# Mutating a minibinder against a Rhizoctonia solani protein

The target is a fungal Zn(2)-Cys(6) binuclear cluster domain protein from Rhizoctonia solani AG-3.

Target sequence: MYFTFLTVDIVPGYVRLRKALPSFLHLVGADSTLYSEHPNGNLFVSLPRTLGVPRNELKRFLMYDTATALVLGIPPLVEYGYDGECHPASHGLEWIHGTPLTLVQAIAQVNSWRAGSRVPLNDWRVLEGRVLAWEPGPIVPDDENPGTGDVARLAVQESWRHAVLIYIYMGMWSFIS

Starting minibinder: MSRLSPEEEERYERLLAKRYAPEELRTPGGPPRDVPEEEMERWERENGPTEEEDEELLRLVKESLRR

Here is the predicted structure of the unmutated complex.
Amino acid sequence: MYFTFLTVDIVPGYVRLRKALPSFLHLVGADSTLYSEHPNGNLFVSLPRTLGVPRNELKRFLMYDTATALVLGIPPLVEYGYDGECHPASHGLEWIHGTPLTLVQAIAQVNSWRAGSRVPLNDWRVLEGRVLAWEPGPIVPDDENPGTGDVARLAVQESWRHAVLIYIYMGMWSFIS
Amino acid sequence: MSRLSPEEEERYERLLAKRYAPEELRTPGGPPRDVPEEEMERWERENGPTEEEDEELLRLVKESLRR
């Protein structure tokens, strides 16, 4: 119910995303393992743990907030924490809108660095290592056109890997110094 | 105080319910389903939370999550 107006759209409008934020936080609040209070009083939502919950509404919000912050160059709507690990394949949905959830986690962290997040963040070398080690799922033949889509899907996957690496280097290098 | 007062909790519940009313557009009593995005946005402006109400709802939900 909470995210019905966000369904069917590949990339929702920013206005719709902002209106979904209270519903997202309401859902997060139902599970105290998904959010924490920083010692200085700030609240943050665990991105790995929230991606691990079997609720597609939460995954879609995280994806849209991450993509919107990337495309528009604005801070994410939510302050995320990045401690812990998420294995998206074990939770049923690795790919959302052609983007693997593993790479979404790296993009989101760079977004947070660019926004000046006060939550502890991973070192850029950790992010680089995760992206380099990311293994796209096996190439599965397209039932409609076996073999013709596999090369294109692999090329898209490797393009995302390289784009995310570039994003890490450009975003993190400026904040490290 | 780290939690909502009883008055704030009641207001939070009212605003939350008002935010979810557009999801009933696919049920009897609401605007026709499959409307254009612009028409849906107009309906929400007329019947959903105002911008001030959305800001209050966001503040209340964030406060409800604090210690």

All structures here are computed, and each mutation's effect is inferred from those models rather than measured.

## 1. E23Q + E37F

The starting design is our first reference. Its Glu23 has no stable target contact, while Glu37 forms a salt bridge with target Arg16. Could E23Q + E37F weaken the interaction?

Prediction: Unlikely; it should stay similar, and the reference stands. Gln23 remains unengaged, and Phe37 rests against Arg16. The binder shifts, letting its Tyr20 hydrogen-bond to the backbone of target Lys19 and Ser23, which may offset the lost salt bridge.

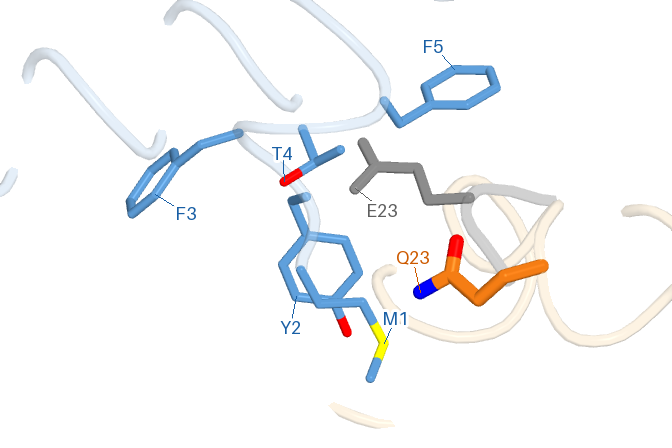
E23Q near target Met1 through Phe5, with the old side chain gray, the new one orange and target residues blue. Here and below, any dashes link polar atoms that lie close in one sampled model; some don't hold up in repeat predictions, and the text doesn't count them.

## 2. E23L + L58Y

Binder Glu23 is unengaged, and Leu58, in helix 3, sits against target Leu21 and Pro22. Is there any binding benefit from E23L + L58Y?

Prediction: None; it is a major liability, and we discard it. No reliable complex emerges. Tyrosine may be too bulky for that nonpolar patch, though Leu23 could also contribute.

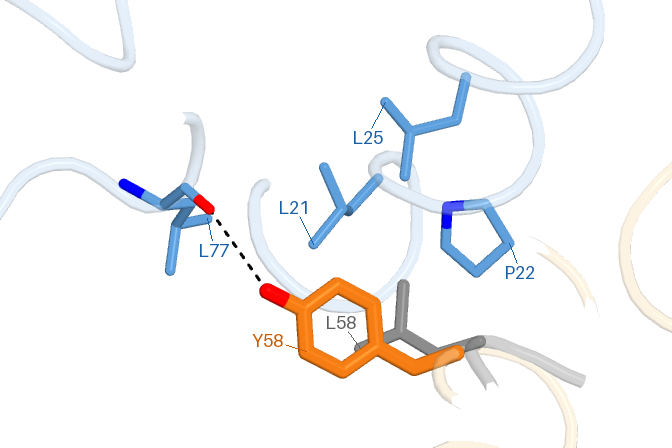
L58Y with target Leu21, Pro22, Leu25 and Leu77.

## 3. R19Y + E44R

Binder Arg19, in helix 1, lies against target Lys19, which Glu44 in helix 2 only grazes. Should R19Y + E44R be considered a gain-of-binding mutant?

Prediction: No, it loses binding heavily and is dropped. The binder's placement becomes uncertain. A rigid ring may fit poorly at position 19, and Arg44 may repel the target's lysine.

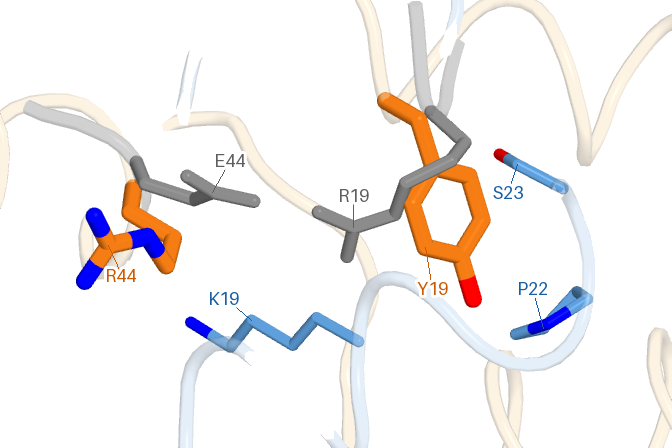
R19Y + E44R overlaid on the reference pose, with target Lys19, Pro22 and Ser23.

## 4. R19N + E23W

Again we start from binder Arg19 against target Lys19, and an unengaged Glu23. Is R19N + E23W expected to increase affinity?

Prediction: Yes, an increase is expected, and this becomes the reference. In a shifted pose, Asn19 hydrogen-bonds to target Ser23 and the backbone of target Lys19, whose side chain gains a salt bridge with binder Asp54. Trp23 only brushes target Arg16. Exchanging a positive charge for a short polar group plausibly helps, although neither mutation is tested alone.

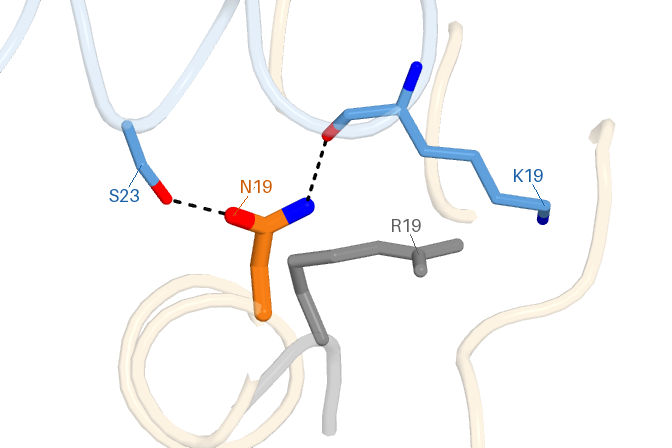
R19N with target Lys19 and Ser23.

## 5. L57D + L58I + K62N

Along binder helix 3, Leu57 touches target Pro22, Leu58 touches Leu21 and Pro22, and Lys62 touches Leu25. Does L57D + L58I + K62N raise, lower or preserve binding?

Prediction: It lowers it sharply, so we keep the reference. The model finds no convincing arrangement. Aspartate and asparagine are poor partners for a hydrophobic surface, and isoleucine branches differently from leucine; any of these could matter.

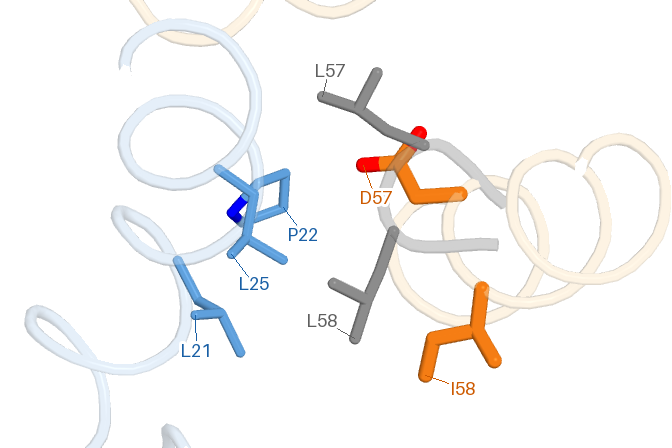
L57D and L58I overlaid on the reference pose, with target Leu21, Pro22 and Leu25.

## 6. Y12L + P28T + P49Q

Binder Tyr12 hydrogen-bonds to target His26. In the loops, Pro28 makes no lasting contact and Pro49 skims target Lys19. Should we prioritize Y12L + P28T + P49Q?

Prediction: No particular reason; binding is about unchanged, and the reference stays. Leu12 and Thr28 are unengaged, Gln49 still skims the lysine, and binder Lys62 gains contact with target Leu43. The tyrosine's hydrogen bond appears dispensable here.

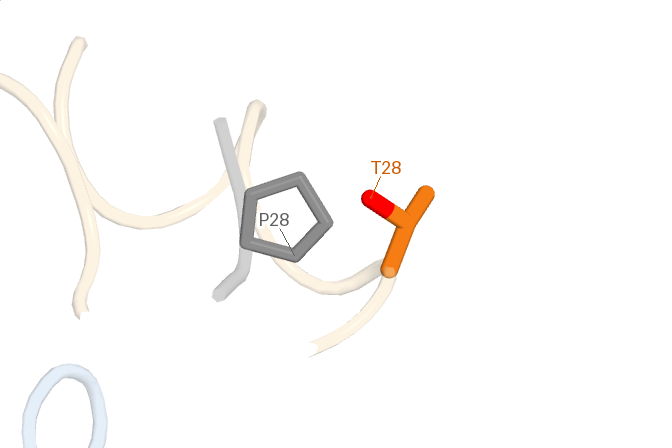
P28T, with the old binder overlaid on the new pose and no target residue close enough to draw.

## 7. G30M + E41L

Binder Gly30 is an unengaged loop residue, and Glu41 in helix 2 only just reaches target Arg16. Could G30M + E41L weaken the interaction?

Prediction: Unlikely; it should stay similar, so the reference holds. The pose moves, but Met30 finds no partner and Leu41 remains at the edge of Arg16. Added hydrophobicity presumably achieves little without a surface to cover.

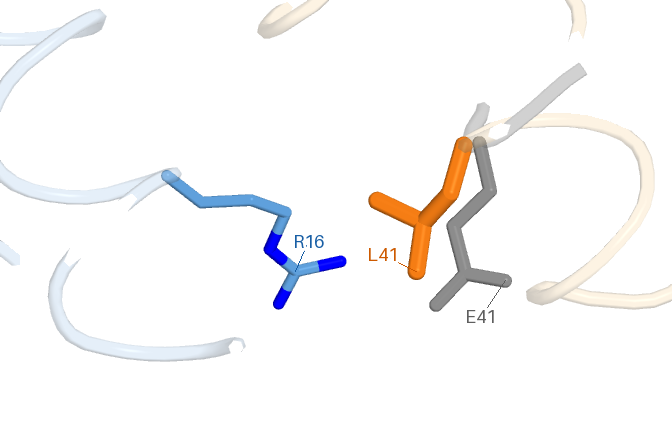
E41L beside target Arg16.

## 8. L65Y + R67E

Binder Leu65 nestles against target Gly29, Tyr35 and Leu43, while the terminal Arg67 lightly touches Ser32, Tyr35 and Glu37. Is there any binding benefit from L65Y + R67E?

Prediction: None; it is a severe liability and is set aside. No dependable pose remains. Tyrosine may overfill the leucine's site, and Glu67 would bring a negative charge toward target Glu37.

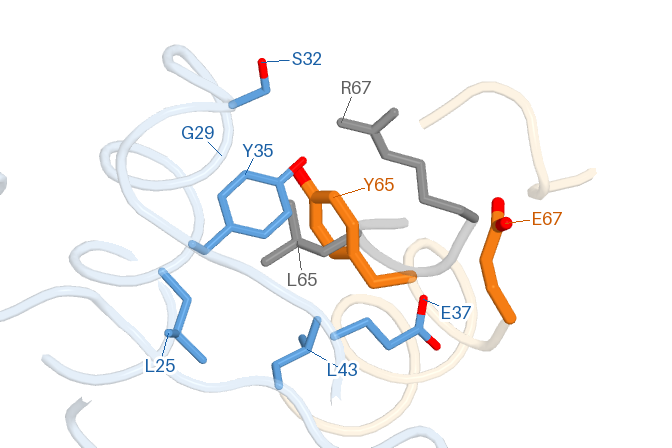
L65Y + R67E overlaid on the reference pose, with target Gly29, Tyr35, Glu37 and Leu43.

## 9. Y20M + T27F + P36S

Binder Tyr20, in helix 1, makes glancing contact with target Ser23; loop residues Thr27 and Pro36 have no steady partners. Should Y20M + T27F + P36S be considered a gain-of-binding mutant?

Prediction: Yes, it gains binding and becomes the reference. Met20 settles against target Phe3 and Ser23, while Phe27 and Ser36 remain unengaged. As the pose shifts, binder Pro49 meets target Tyr2 and binder Glu51 pairs with target Lys19. Flexible methionine may permit a closer fit, but the credit belongs to the set.

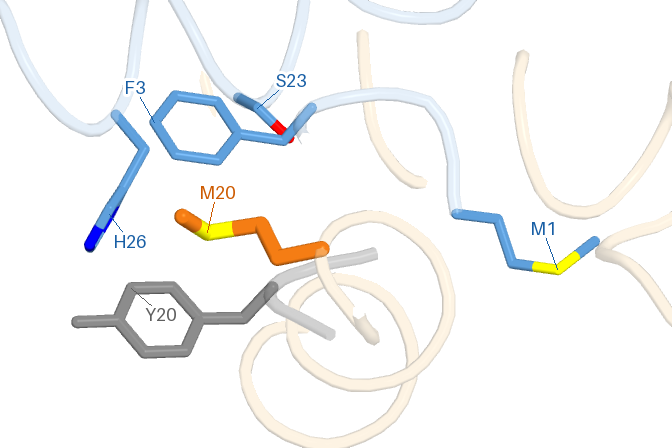
Y20M with target Met1, Phe3, Ser23 and His26.

## 10. N19Y + M20L

Binder Asn19 now hydrogen-bonds to target Ser23 and the Lys19 backbone, and pairs backbone to backbone with Met1 and Tyr2. Binder Met20 touches target Phe3 and Ser23. Is N19Y + M20L expected to increase affinity?

Prediction: No; a large decrease is expected, and the reference stays. The complex is no longer modelled reliably. As in mutant 3, tyrosine at position 19 may be too large, although Leu20 cannot be excluded.

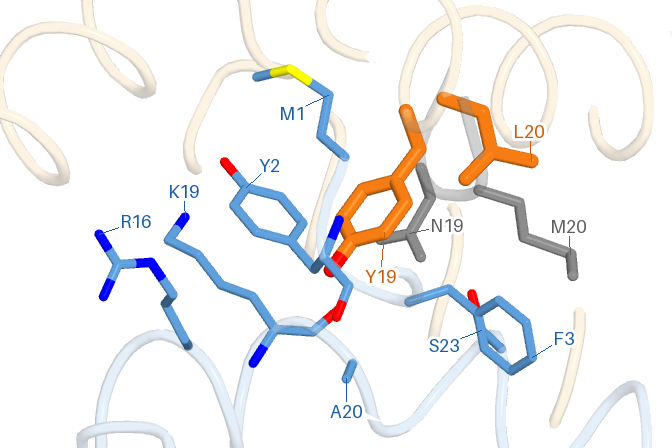
N19Y + M20L overlaid on the reference pose, with target Met1, Tyr2, Phe3, Lys19 and Ser23.

## 11. L58F + R66Y

Binder Leu58 covers target Leu21 and Pro22. Arg66, just past helix 3, lies on target Leu43 and hydrogen-bonds to the Gly41 backbone. Does L58F + R66Y raise, lower or preserve binding?

Prediction: It lowers it greatly, and we discard it. The binder has no well-defined placement. Tyrosine, isoleucine and phenylalanine at position 58 have all accompanied steep losses, suggesting that leucine's shape matters, though other mutations were always present.

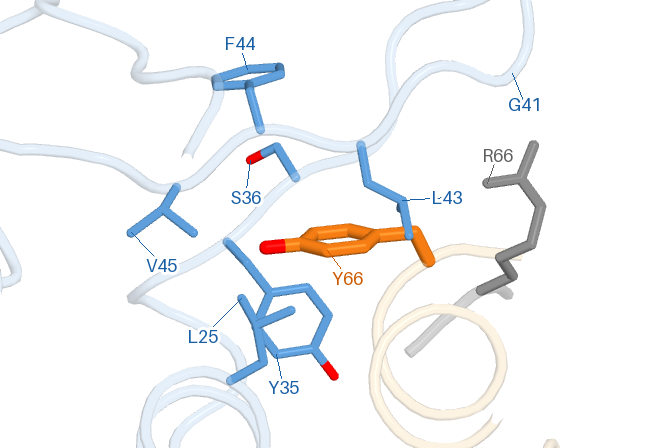
R66Y overlaid on the reference pose, with target Tyr35, Gly41 and Leu43.

## 12. P31A + E37N

Binder Pro31 is unengaged in its loop, and Glu37 forms a salt bridge with target Arg16. Should we prioritize P31A + E37N?

Prediction: No particular reason; binding is essentially unchanged, and we keep the reference. Neither new residue holds a target contact. Together with mutant 1, this suggests the salt bridge contributes little, perhaps because water competes for exposed charges.

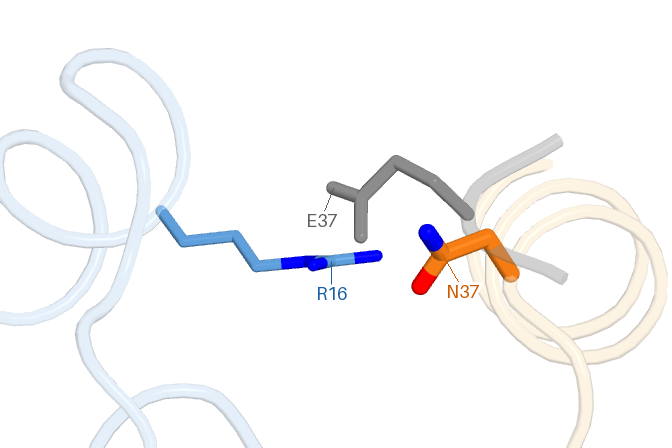
E37N near target Arg16.

## 13. N19I + R67A

Binder Asn19 hydrogen-bonds to target Met1, Tyr2, Lys19 and Ser23, and Arg67 to the backbone of target Ser32 and Tyr35. Could N19I + R67A weaken the interaction?

Prediction: Yes, it likely weakens it greatly, so the reference stands. No trustworthy pose results. Neither isoleucine nor alanine can form side-chain hydrogen bonds, and either loss could be responsible.

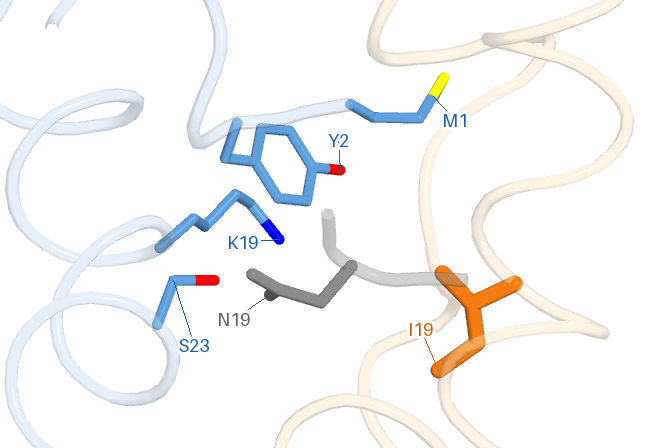
N19I overlaid on the reference pose, with target Met1, Tyr2, Lys19 and Ser23.

## 14. N19R + F27T

Binder Asn19 has those same hydrogen bonds, while Phe27 has no regular partner. Is there any binding benefit from N19R + F27T, which restores both starting residues?

Prediction: None; it is a liability and is dropped. Arg19 lies against target Lys19, bringing like charges together, and Thr27 is unengaged. The pose shifts, separating binder Met20, Glu44 and Pro49 from target Phe3, Arg16 and Tyr2, respectively. Repulsion and lost hydrogen bonds are plausible causes.

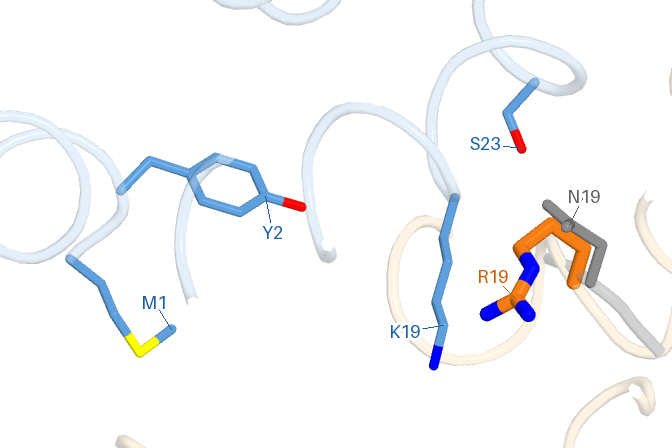
N19R with target Met1, Tyr2, Lys19 and Ser23.

## 15. P22F + R26I

In binder helix 1, Pro22 grazes target Met1 and Thr4, and Arg26 has no stable contact. Should P22F + R26I be considered a gain-of-binding mutant?

Prediction: Yes, it gains binding and becomes the reference. Phe22 lies across target Arg16, Lys19 and Ala20, and Ile26 meets target Pro12 and Arg16. The binder repositions: its Met20 reaches target Leu27, its Trp23 reaches Ala20, and its Asn19 backbone bonds to Ser23. Contacts with target Phe3 and Tyr2 disappear, as does binder Glu51's bridge to target Lys19. The likely advantage is broader nonpolar packing, including against the hydrocarbon stems of arginine and lysine.

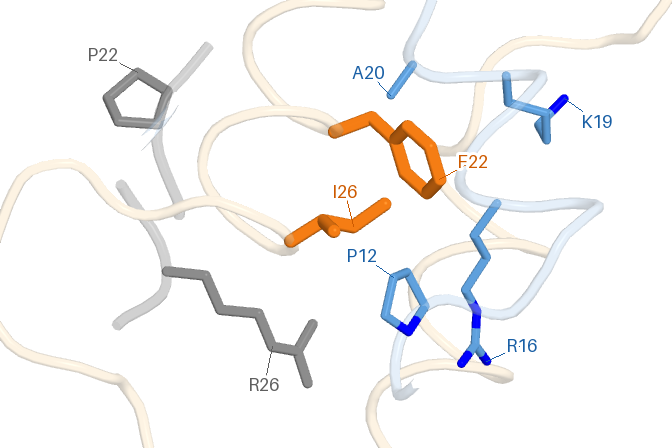
P22F + R26I with target Pro12, Arg16, Lys19 and Ala20, the old binder overlaid on the new pose.

## 16. D34F + K62L

Binder Asp34 is unengaged in a loop, and Lys62 rests on target Leu25. Is D34F + K62L expected to increase affinity?

Prediction: No; little change is expected, and the reference remains. Phe34 brushes target Ile10, and Leu62 touches Leu25 and Leu43. Meanwhile binder Phe27 loses target Leu17 and binder Leu58 loses target Pro22, so gains and losses may cancel.

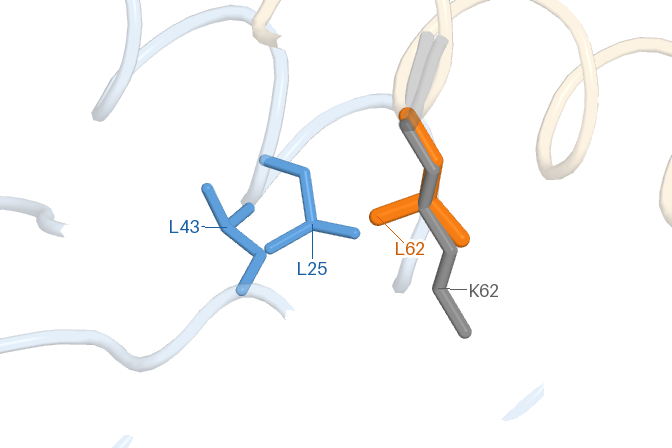
K62L against target Leu25 and Leu43.

## 17. A21D + K62L

Binder Ala21, in helix 1, has no consistent partner, and Lys62 touches target Leu25. Does A21D + K62L raise, lower or preserve binding?

Prediction: It roughly preserves it, leaving the reference in place. Asp21 is unengaged, Leu62 keeps the Leu25 contact, and binder Leu58 again loses target Pro22. Lysine's hydrocarbon stem seems to serve about as well as leucine here.

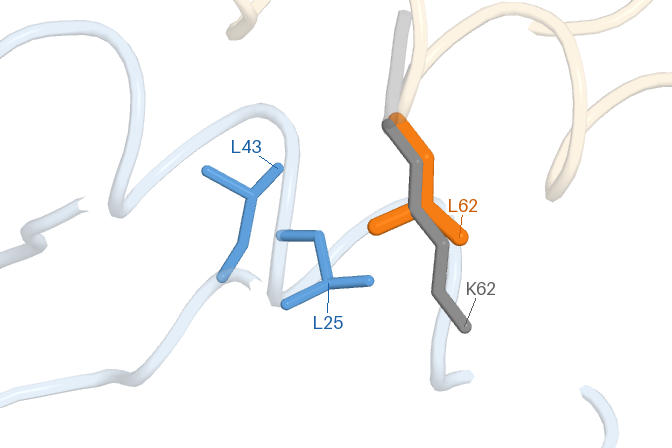
K62L near target Leu25 and Leu43.

## 18. L16M + F22I + R66Y

Binder Leu16 touches target His26; Phe22 covers target Arg16, Lys19 and Ala20; and Arg66 skims target Glu37 and Gly41. Should we prioritize L16M + F22I + R66Y?

Prediction: No, deprioritize it; binding falls and the reference stays. Met16 adds target Pro22, and Tyr66 lies against target Glu37, Gly41 and Leu43, hydrogen-bonding to the Gly41 backbone. But Ile22 loses contact, and binder Phe27, Asp54 and Arg67 lose interactions with target Leu17, Lys19 and Glu37, respectively. Losing the ring at position 22 may outweigh the additions.

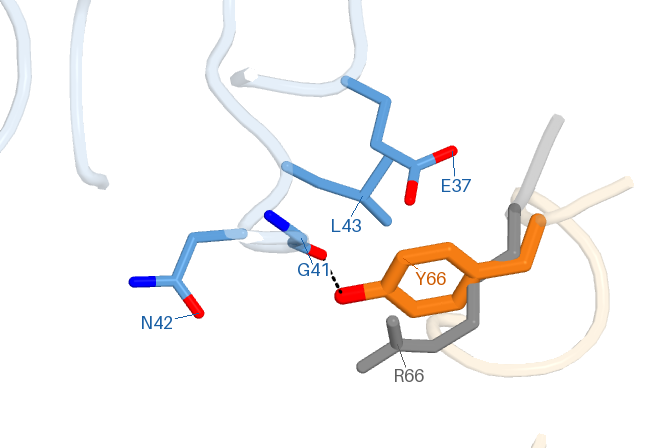
R66Y with target Glu37, Gly41, Asn42 and Leu43.

## What this target wants

Mutant 15 is the best overall, with a confidently modelled interface and far stronger predicted binding than the start. It carries R19N + Y20M + P22F + E23W + R26I + T27F + P36S.

Final sequence: MSRLSPEEEERYERLLAKNMAFWELIFPGGPPRDVSEEEMERWERENGPTEEEDEELLRLVKESLRR

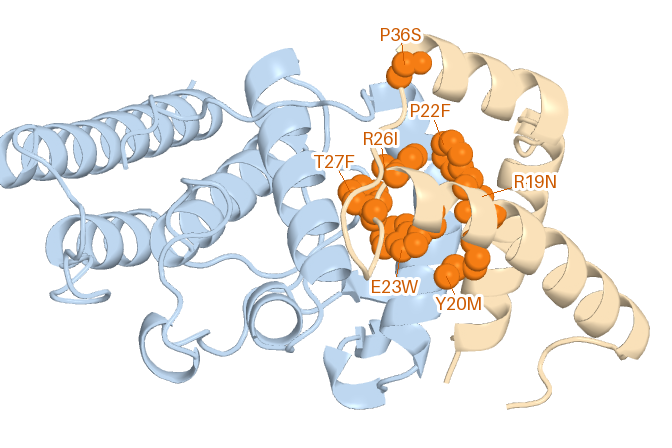
The final complex, with the target pale blue, the binder pale orange and mutated side chains as orange spheres.

The predictions favor a small, neutral hydrogen-bonding side chain at binder position 19, where asparagine engages target Ser23 and the Lys19 backbone. Around it they favor nonpolar packing from Met20, Phe22, Trp23, Ile26 and Phe27. Two of these contribute little contact on arrival, yet in the final pose Trp23 reaches target Ala20, Ser23, Phe24, Leu27, Glu57 and Phe61, while Phe27 reaches Leu17, Arg60, Phe61 and Tyr64.

On helix 3, the models favor retaining aliphatic Leu57, Leu58, Val61 and Leu65 against the target surface formed by Leu21, Pro22, Leu25, Tyr35 and Leu43. Binder Glu44, Glu51 and Asp54 complement target Arg16, Arg18 and Lys19, respectively, while positions 12, 37 and 62 tolerate the replacements that leave predicted binding level.

The predictions argue against tyrosine, isoleucine or arginine at binder position 19, replacing Leu58, shrinking Phe22, enlarging Leu65, charging position 57 or removing Arg67. Each caution rests on combined mutations, so individual contributions remain uncertain.